Engineer: The target is a transcription regulator AsnC/Lrp ligand binding domain-containing protein from Thermofilaceae.

Target sequence: MSEKITVYILVNTQVGKEDEVLKAIRSMEFVEEAYVVYGEFDIIAKLKLPALELLEQAVSNIRKMGGVTKTSTLITSSR

Starting antibody Fv, with heavy (HC) and light (LC) chains each numbered sequentially: VH: QVQLQESGPGLVKPSETLSLTCAVSGYSVSDRRGLGWIRQPPGKGLEWIGSIISGRSTNYNPSLKSRVTISVDTSKNQFSLKLSSVTAADTAVYYCAGSTPRGLYLANWGQGTLVTVSS VL: QSVLTQPPSVSAAPGQKVTISCSGSSSNIGIFLVSWYQQLPGTAPKLLIYDSSKRASGIPDRFSGSKSGTSATLGITGLQTGDEADYYCGTIDFSLNTVFGGGTKLEIK

Backbone model:
């Protein structure tokens, strides 16, 4: 059994769509937790992926959500 | 304990507006939750009508969107459904339902109210 | 037609087990977690399973859920006559609309 890979995805939304997008992200498979945050981005999502090849699809799926304007991906090191 | 209760007229004439209210207890209608309306024609399945999220952001079933309005009344802790231009096809049991703060699944349901559209 | 596809009915004897399938697409079940609802005759739906596999409060462990690809499954073991009901799967899509299956009637013979 391999350990899951931790990824953080930063998300910006259209004004007023933060709560709606947050709830949709929390409803995605592999999302462990997500929060509305202050700063350059509106939402941070922590994902636990069973394999790294699922990352591209996860990011694409978030970008497809109504109200999402930008994403940025941080892949954690095993170190 | 969270409770939701539908109210409104059980009989509506064709071409008029169906208007229902859901009274909410146990949390505020403006909390970070989804509050929705679902209907079920007699003997048929569930059809989602629409939801209001955090008391402000609405999503509507595309097949009904031109006729549907969902709104909140924070002073009474209620949310409402208006469905305009009704026909016999709108005859159904209407449910209100609410999510938890964390998800969009419908954790709490009202008991439902039958609305009949008839001359 | 419902967006999610369920068999119209399933049946089994008391004490047996059944599964109820829910087939969706890459734009709903393929991405989003699934919920399951029980509707006993003459009553409102009640949440059974959320996040595809977690039981709602007060739901016995003979109810289980799973998800694979674009499909979800509700499992019920140790069937009791009180389990006779309609069962619905639900999820969301990319437009954040809620979508339901057509419902499955469980008959206990």
């Amino acid at each position: 059994m391999s350990e899951k890979i931790t990824v953080y995805i930063l998300v910006n939304t259209q004004v007023g769509k933060e709560d709606e997008v947050l709830k949709a992200i929390r409803s995605m498979e592999f999302v462990e937790e997500a929060y509305v945050v202050y700063g350059e981005f509106d939402i941070i999502a922590k994902l636990k992926l069973p394999a790294l090849e699922l990352l591209e699809q996860a990011v694409s799926n978030i970008r497809k959500m109504g109200g999402v304007t930008k994403t940025s991906t941080l892949i954690t090191s095993s170190r | 304990q969270v409770q939701l209760q539908e109210s409104g007229p059980g009989l509506v004439k064709p071409s008029e507006t169906l208007s229902l209210t859901c009274a909410v207890s146990g949390y505020s209608v403006s909390d970070r939750r989804g509050l929705g309306w679902i209907r079920q024609p007699p003997g048929k399945g569930l059809e989602w009508i629409g939801s209001i999220i955090s008391g402000r952001s609405t999503n509507y079933n595309p097949s009904l969107k031109s006729r549907v309005t969902i709104s909140v009344d924070t002073s009474k802790n209620q949310f409402s459904l208006k469905l305009s231009s009704v026909t016999a096809a709108d005859t159904a049991v209407y449910y209100c339902a609410g999510s938890t703060p964390r998800g969009l699944y419908l954790a709490n349901w009202g008991q439902g109210t039958l609305v009949t559209v008839s001359s | 037609q419902s967006v999610l596809t369920q068999p119209p009915s399933v049946s089994a004897a008391p004490g047996q087990k059944v599964t109820i399938s829910c087939s969706g697409s890459s734009s709903n079940i393929g991405i989003f977690l699934v919920s399951w609802y029980q509707q006993l005759p003459g009553t409102a739906p009640k949440l059974l399973i959320y996040d595809s596999s977690k039981r709602a409060s007060g739901i016995p462990d003979r109810f289980s859920g799973s998800k694979s690809g674009t499909s979800a499954t509700l499992g019920i073991t140790g069937l009791q006559t009180g389990d006779e009901a309609d069962y619905y799967c639900g999820t969301i899509d990319f437009s954040l609309n809620t979508v339901f299956g057509g419902g499955t009637k469980l008959e206990i013979k």

Analyst: All structures and outcomes here are predicted by a model, and none has been checked by experiment.

Engineer: What does HC S54I, in CDR-H2, do?

Analyst: It comes out behind in the prediction. HC Ser54 hydrogen-bonds to the target's Asp19 and rests against it, whereas isoleucine finds no steady partner. A greasy side chain probably makes a poor neighbor for that carboxylate. We keep the starting design as the baseline.

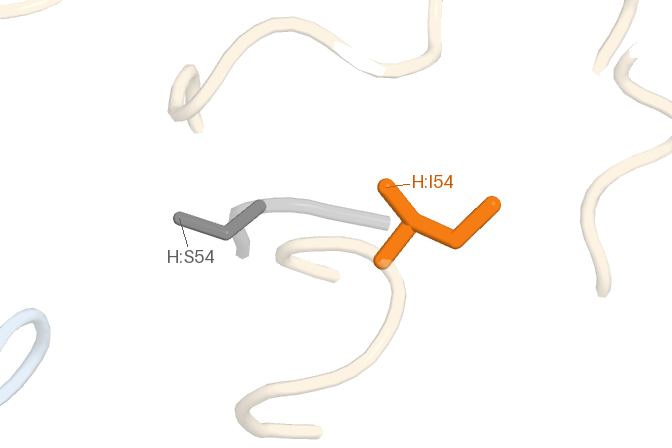
HC S54I, with the old binder laid onto the new pose, the old side chain gray and the new one orange; target residues, blue in these close-ups, are too distant to draw here. The close-ups each come from a single predicted structure, whose polar contacts are dashed; the text counts only contacts that most of the models share.

Engineer: How about LC F32E, in CDR-L1?

Analyst: It is a far poorer predicted binder, with no reliable placement on the target. LC Phe32 lies against the target's Ser27, Met28 and Met65. Putting a charge on that largely nonpolar patch is likely costly, so phenylalanine stays.

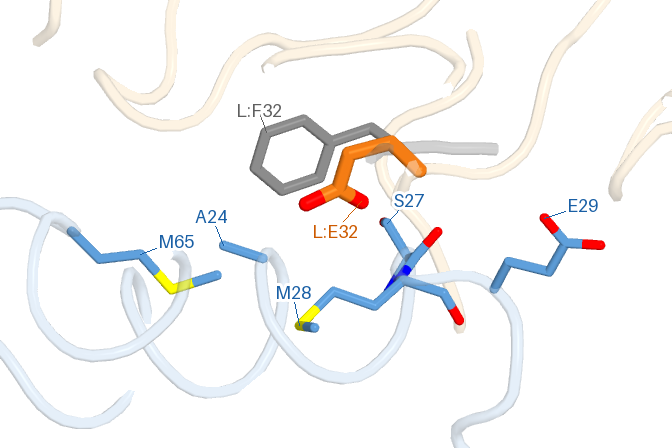
LC F32E, shown with target Ala24, Ser27, Met28, Glu29 and Met65.

Engineer: And LC F32Y at the same position?

Analyst: The prediction is about level. Tyrosine keeps the ring's contacts and adds the target's Ala24, suggesting the patch accepts either aromatic. Elsewhere, HC Ser54 loses its bond to target Asp19 at no net cost, so that bond alone may not explain the S54I result. The baseline is unchanged.

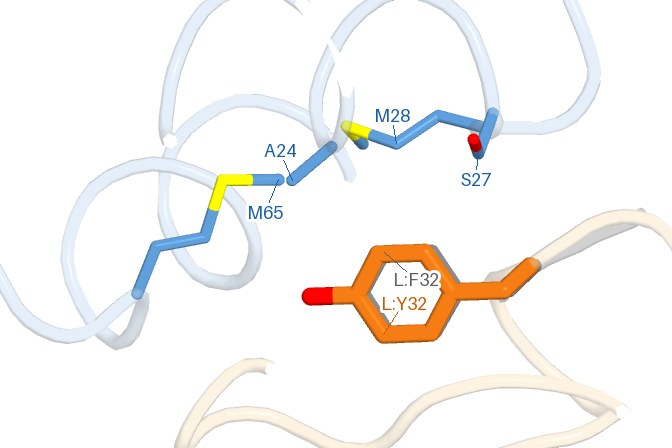
LC F32Y, shown with target Ala24, Ser27, Met28 and Met65.

Engineer: What happens with HC R102Y, in CDR-H3?

Analyst: The modelled interaction gets stronger. HC Arg102 only grazes the target's Lys23 and Arg26, both positive like itself, while tyrosine settles against Arg26. Removing the like charge may help, as may offering a ring to the arginine. LC Phe32 and HC Leu104 also pick up target Ala24. This candidate becomes the baseline.

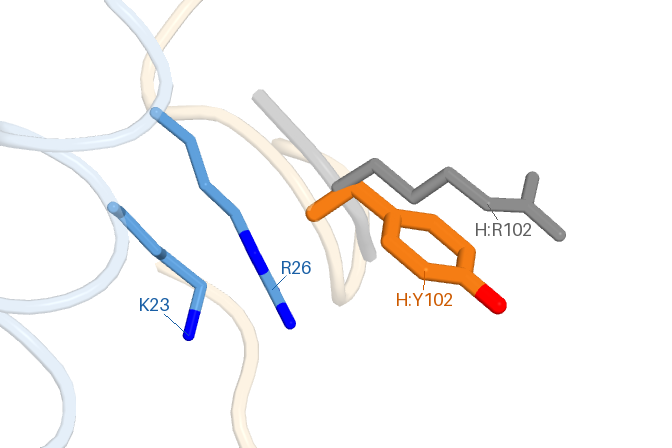
HC R102Y, shown with target Lys23 and Arg26.

Engineer: On that baseline, what about HC P101A/LC F32M?

Analyst: The pair is a poorer predicted binder and is dropped. HC Pro101, in CDR-H3, hardly meets the target here, and alanine makes a backbone hydrogen bond to its Lys23. LC Met32 keeps target Ser27 and Met28 but loses Ala24 and Met65. A flexible chain may cover that patch less well than a ring, though either change could be responsible.

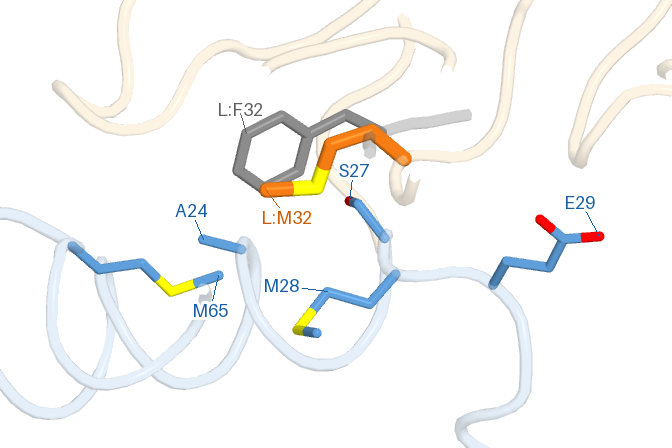
LC F32M, shown with target Ala24, Ser27, Met28, Glu29 and Met65.

Engineer: How does HC G103R/LC I31N fare, in CDR-H3 and CDR-L1?

Analyst: It falls behind the baseline in the prediction. Where glycine barely reaches the target, HC Arg103 lies against its Arg26 and bonds to that backbone. LC Asn31 keeps a backbone bond with target Glu29, but trades isoleucine's packing on Met28 and Asn61 for a hydrogen bond to Asn61. Lost nonpolar contact or added positive charge could outweigh the new bonds. Neither change is kept.

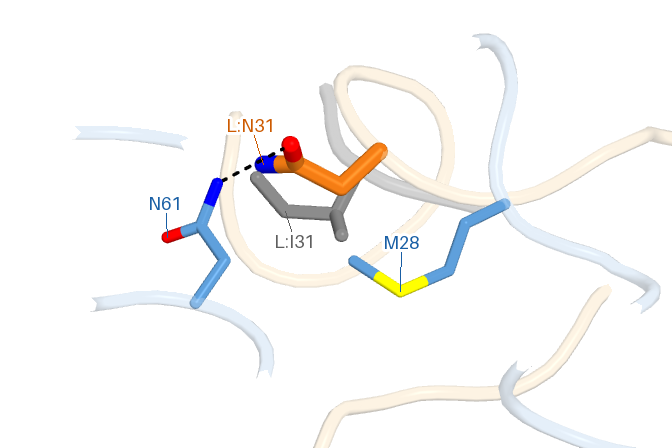
LC I31N, shown with target Met28 and Asn61.

Engineer: What about HC S57N/LC F94D, in CDR-H2 and CDR-L3?

Analyst: Predicted binding hardly moves, so the baseline stands. HC Ser57 hydrogen-bonds to target Glu20; asparagine leans on Glu20 and bonds to the Gly16 backbone instead. LC Phe94 covers target Asn61, Lys64 and Met65 and shares a backbone bond with Gly66, while aspartate only skims the area. Gains elsewhere, including HC Ser54 bonding to target Asp19 again, may offset that loss.

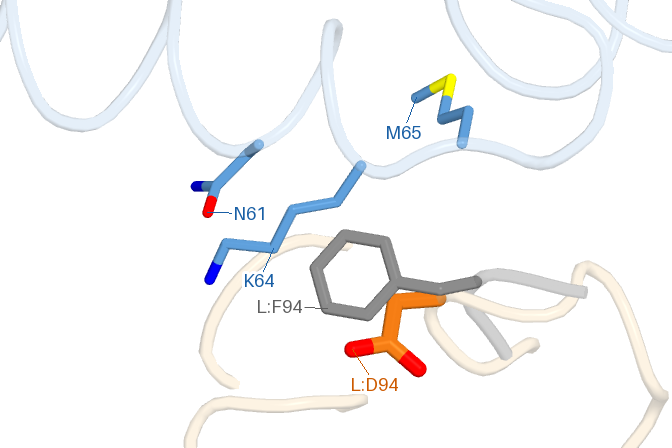
LC F94D, shown with target Asn61, Lys64 and Met65.

Engineer: And LC F32Y/F94I together?

Analyst: That weakens the modelled interaction, and we leave it aside. LC Tyr32 matches phenylalanine's contacts. LC Ile94 holds the target's Asn61 and Lys64 but loses Met65 and the Gly66 bond. Since F32Y alone was neutral earlier, suspicion falls on isoleucine. Yet aspartate gave up more there with no net penalty, so lost contacts are an incomplete explanation.

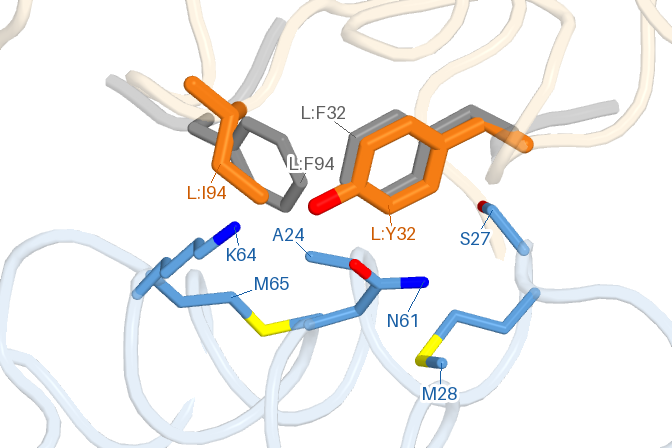
LC F32Y/F94I, shown with target Ala24, Ser27, Met28, Asn61, Lys64 and Met65.

Engineer: What does HC L104I do in CDR-H3?

Analyst: It ties with the baseline in the prediction and is not adopted. Leucine touches the target's Lys23 and Ala24, and isoleucine touches Lys23 and Ser27. Either shape seems able to rest on the lysine, whose stem is nonpolar.

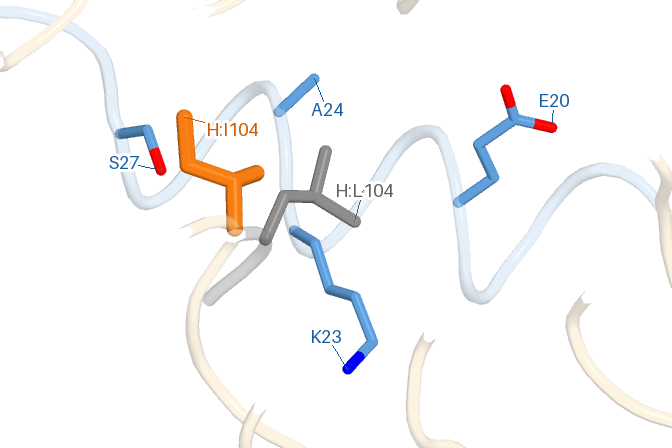
HC L104I, shown with target Glu20, Lys23, Ala24 and Ser27.

Engineer: How about HC L104V/LC L33S?

Analyst: This is a better predicted binder, and both changes enter the baseline. HC Val104 keeps target Lys23 and lets go of Ala24. LC Ser33, in CDR-L1, preserves leucine's packing and backbone bond with target Ser27. No contact is gained, so the contacts don't explain the improvement, and neither change can be credited alone.

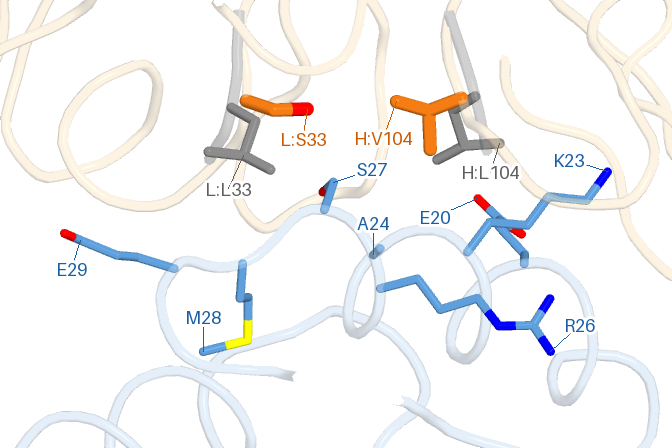
HC L104V/LC L33S, shown with target Glu20, Lys23, Ala24, Arg26, Ser27, Met28 and Glu29.

Engineer: From there, what does LC S33R give?

Analyst: The modelled interaction stays about the same, and serine remains. Arginine keeps the contacts with target Ser27 and adds hydrogen bonds to the backbone of target Arg26, Met28 and Val31. The cost of pinning down a long, well-hydrated side chain may cancel their benefit.

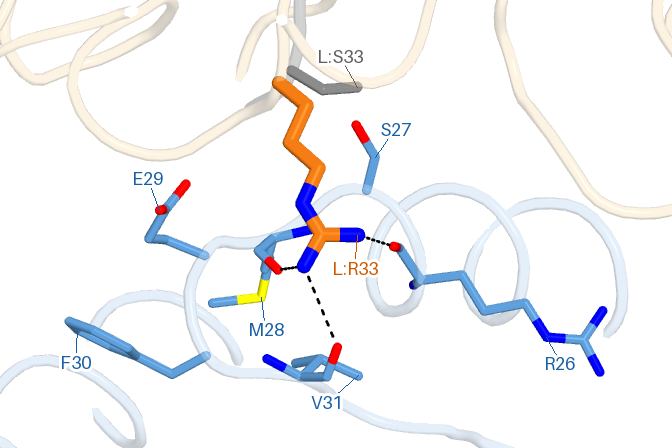
LC S33R, shown with target Arg26, Ser27, Met28, Glu29, Phe30 and Val31.

Engineer: What about LC I31V/L96Y, in CDR-L1 and CDR-L3?

Analyst: The candidate comes out ahead in the prediction and becomes the baseline. LC Val31 keeps target Asn61 but gives up Met28. LC Tyr96 retains leucine's contacts with target Glu20, Val21 and Ala24, exchanges Met65 for Gly66, and hydrogen-bonds to the Gly66 backbone. A ring with a polar tip plausibly suits this mixed surface, although valine may contribute too.

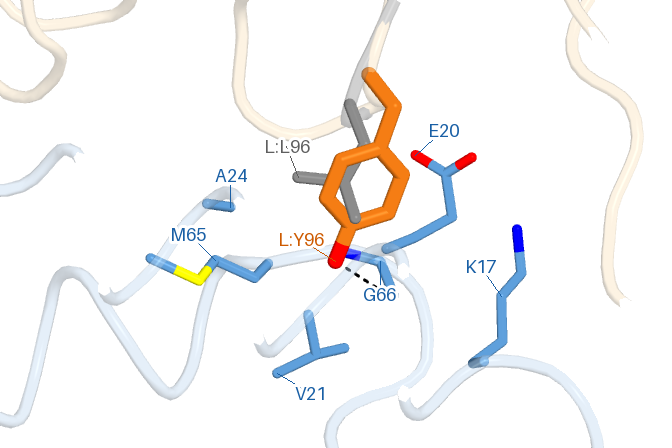
LC L96Y, shown with target Lys17, Glu20, Val21, Ala24, Met65 and Gly66.

Engineer: How does HC R32Y/S57A fare, in CDR-H1 and CDR-H2?

Analyst: It lands far behind in the prediction, without a trustworthy pose, and is discarded. In the baseline, HC Arg32 forms a salt bridge with target Asp19 and a backbone bond to Lys23, while HC Ser57 bonds to target Glu20. The changes remove a positive charge and a hydroxyl from this acidic patch, a likely cause, though their shares are unknown.

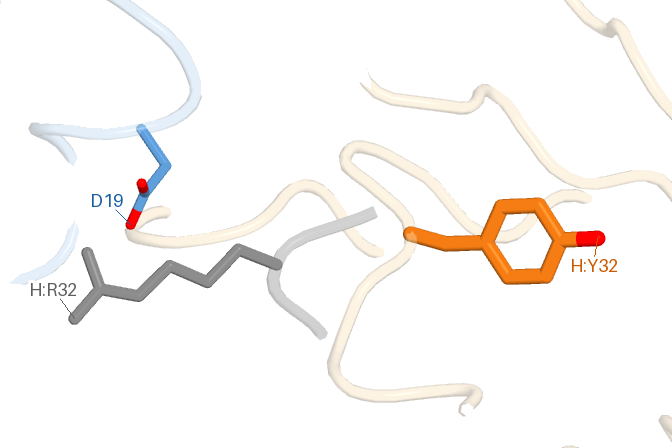
HC R32Y, with the variant laid onto the earlier design's pose, shown with target Asp19.

Engineer: And LC F32L/F94Y?

Analyst: Predicted binding is much weaker, and the pose is too uncertain to read new contacts from. The baseline's LC Phe32 covers target Ala24, Met28 and Met65, and LC Phe94 also meets Met65. Leucine may fill the patch poorly, or tyrosine's hydroxyl may not fit. Both phenylalanines stay.

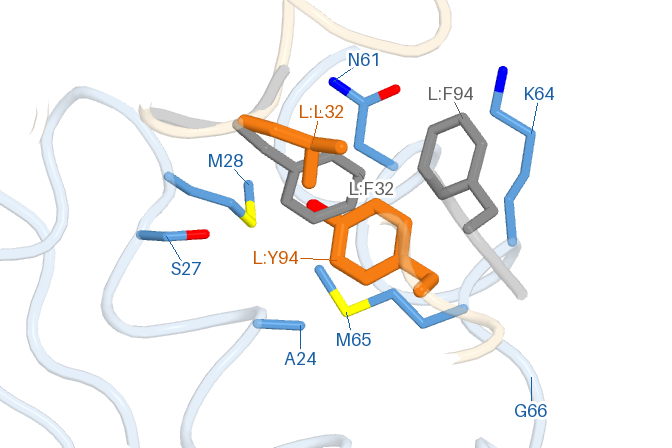
LC F32L/F94Y, with the variant laid onto the earlier design's pose, shown with target Ala24, Ser27, Met28, Asn61, Lys64, Met65 and Gly66.

Engineer: What happens with HC G103L/LC F32M?

Analyst: The modelled interaction gets much weaker, so neither is kept. HC Leu103, like glycine, scarcely touches the target. LC Met32 keeps target Ala24 and Met65 but swaps Met28 for Ser27. Elsewhere, HC Arg32 and Ile53 lose their packing on target Asp19. The missing ring is a recurring suspect, but replacing glycine could also strain CDR-H3.

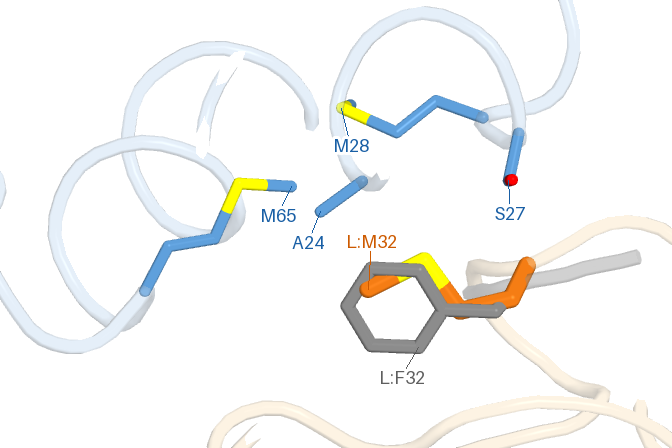
LC F32M, shown with target Ala24, Ser27, Met28 and Met65.

Engineer: How about HC I53W/Y102F, in CDR-H2 and CDR-H3?

Analyst: It is neither a better nor a poorer predicted binder, and the baseline holds. HC Ile53 lies on target Asp19 and Glu20, while tryptophan shifts to Glu20 and Lys23. HC Arg32 and Arg56 lose their salt bridges to Asp19, as HC Arg33 gains a backbone bond to it. Both rings at HC 102 only brush target Lys23 and Arg26, hinting that R102Y helped mainly by removing charge.

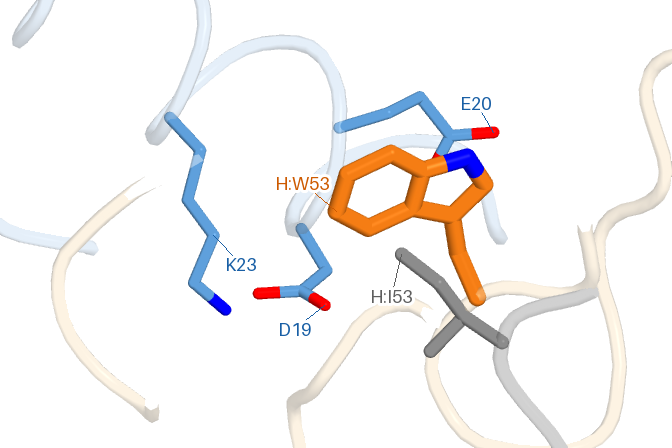
HC I53W, shown with target Asp19, Glu20 and Lys23.

Engineer: What does LC F32L/Y96R do?

Analyst: It is a much poorer predicted binder, with no dependable pose, and is not kept. It removes the ring over the target's methionines as well as the tyrosine that spans target Val21 and Ala24 and bonds to Gly66. Arginine could in principle pair with target Glu20, but would bring charge onto nonpolar surface. Either change could account for the drop.

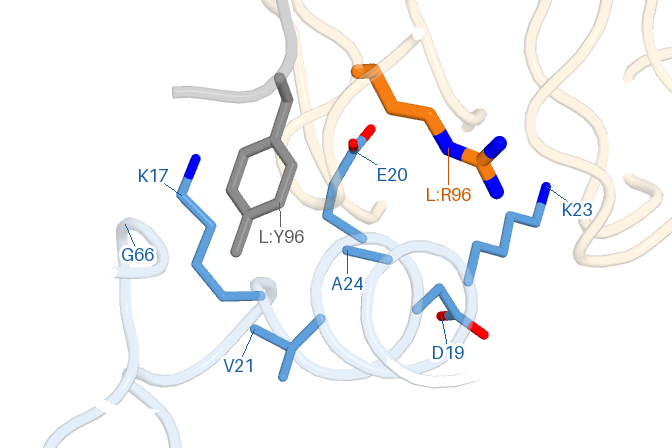
LC Y96R, with the variant laid onto the earlier design's pose, shown with target Lys17, Asp19, Glu20, Val21, Lys23, Ala24 and Gly66.

Engineer: Which design is best overall?

Analyst: The one carrying HC R102Y/L104V and LC I31V/L33S/L96Y. It comes out far ahead of the start in the prediction, with a confidently modelled interface.

Its sequence is: VH: QVQLQESGPGLVKPSETLSLTCAVSGYSVSDRRGLGWIRQPPGKGLEWIGSIISGRSTNYNPSLKSRVTISVDTSKNQFSLKLSSVTAADTAVYYCAGSTPYGVYLANWGQGTLVTVSS VL: QSVLTQPPSVSAAPGQKVTISCSGSSSNIGVFSVSWYQQLPGTAPKLLIYDSSKRASGIPDRFSGSKSGTSATLGITGLQTGDEADYYCGTIDFSYNTVFGGGTKLEIK

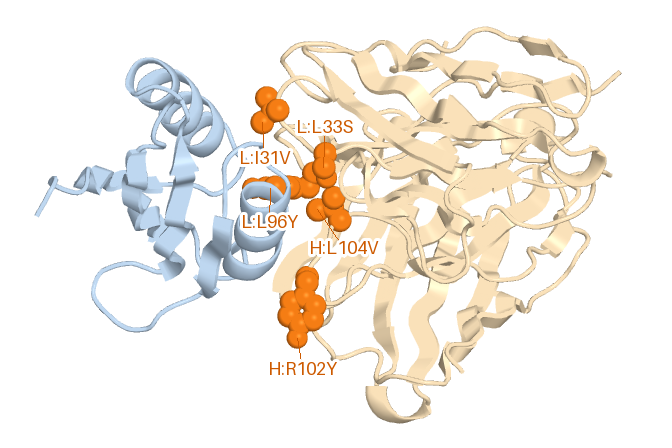
The whole final complex, with the target pale blue, the binder pale orange and side chains that differ from the start as orange spheres.

Engineer: So what does this target want from a binder?

Analyst: The predictions favor an aromatic ring at LC 32, over the target's Ala24, Met28 and Met65. Around it, they favor LC Tyr96 reaching target Val21 and Gly66, and a nonpolar LC 31 against target Asn61. LC Phe94 covers target Asn61, Lys64 and Met65, though it appears less essential. LC 33 holds target Ser27 through the backbone, and serine is enough.

At the target's acidic Asp19 and Glu20, they favor positive or hydrogen-bonding partners, supplied by HC Arg32, Arg56, Ser57 and Asn59. Near its basic Lys23 and Arg26, they favor an uncharged ring at HC 102 and a modest aliphatic side chain at HC 104, with HC Thr100 bonding to the lysine through its backbone.

They disfavor glutamate at LC 32, isoleucine at HC 54, and removing HC Arg32 and Ser57 together. Leucine or methionine at LC 32 and bulk at HC 103 also look worth avoiding, though that evidence comes only from paired changes.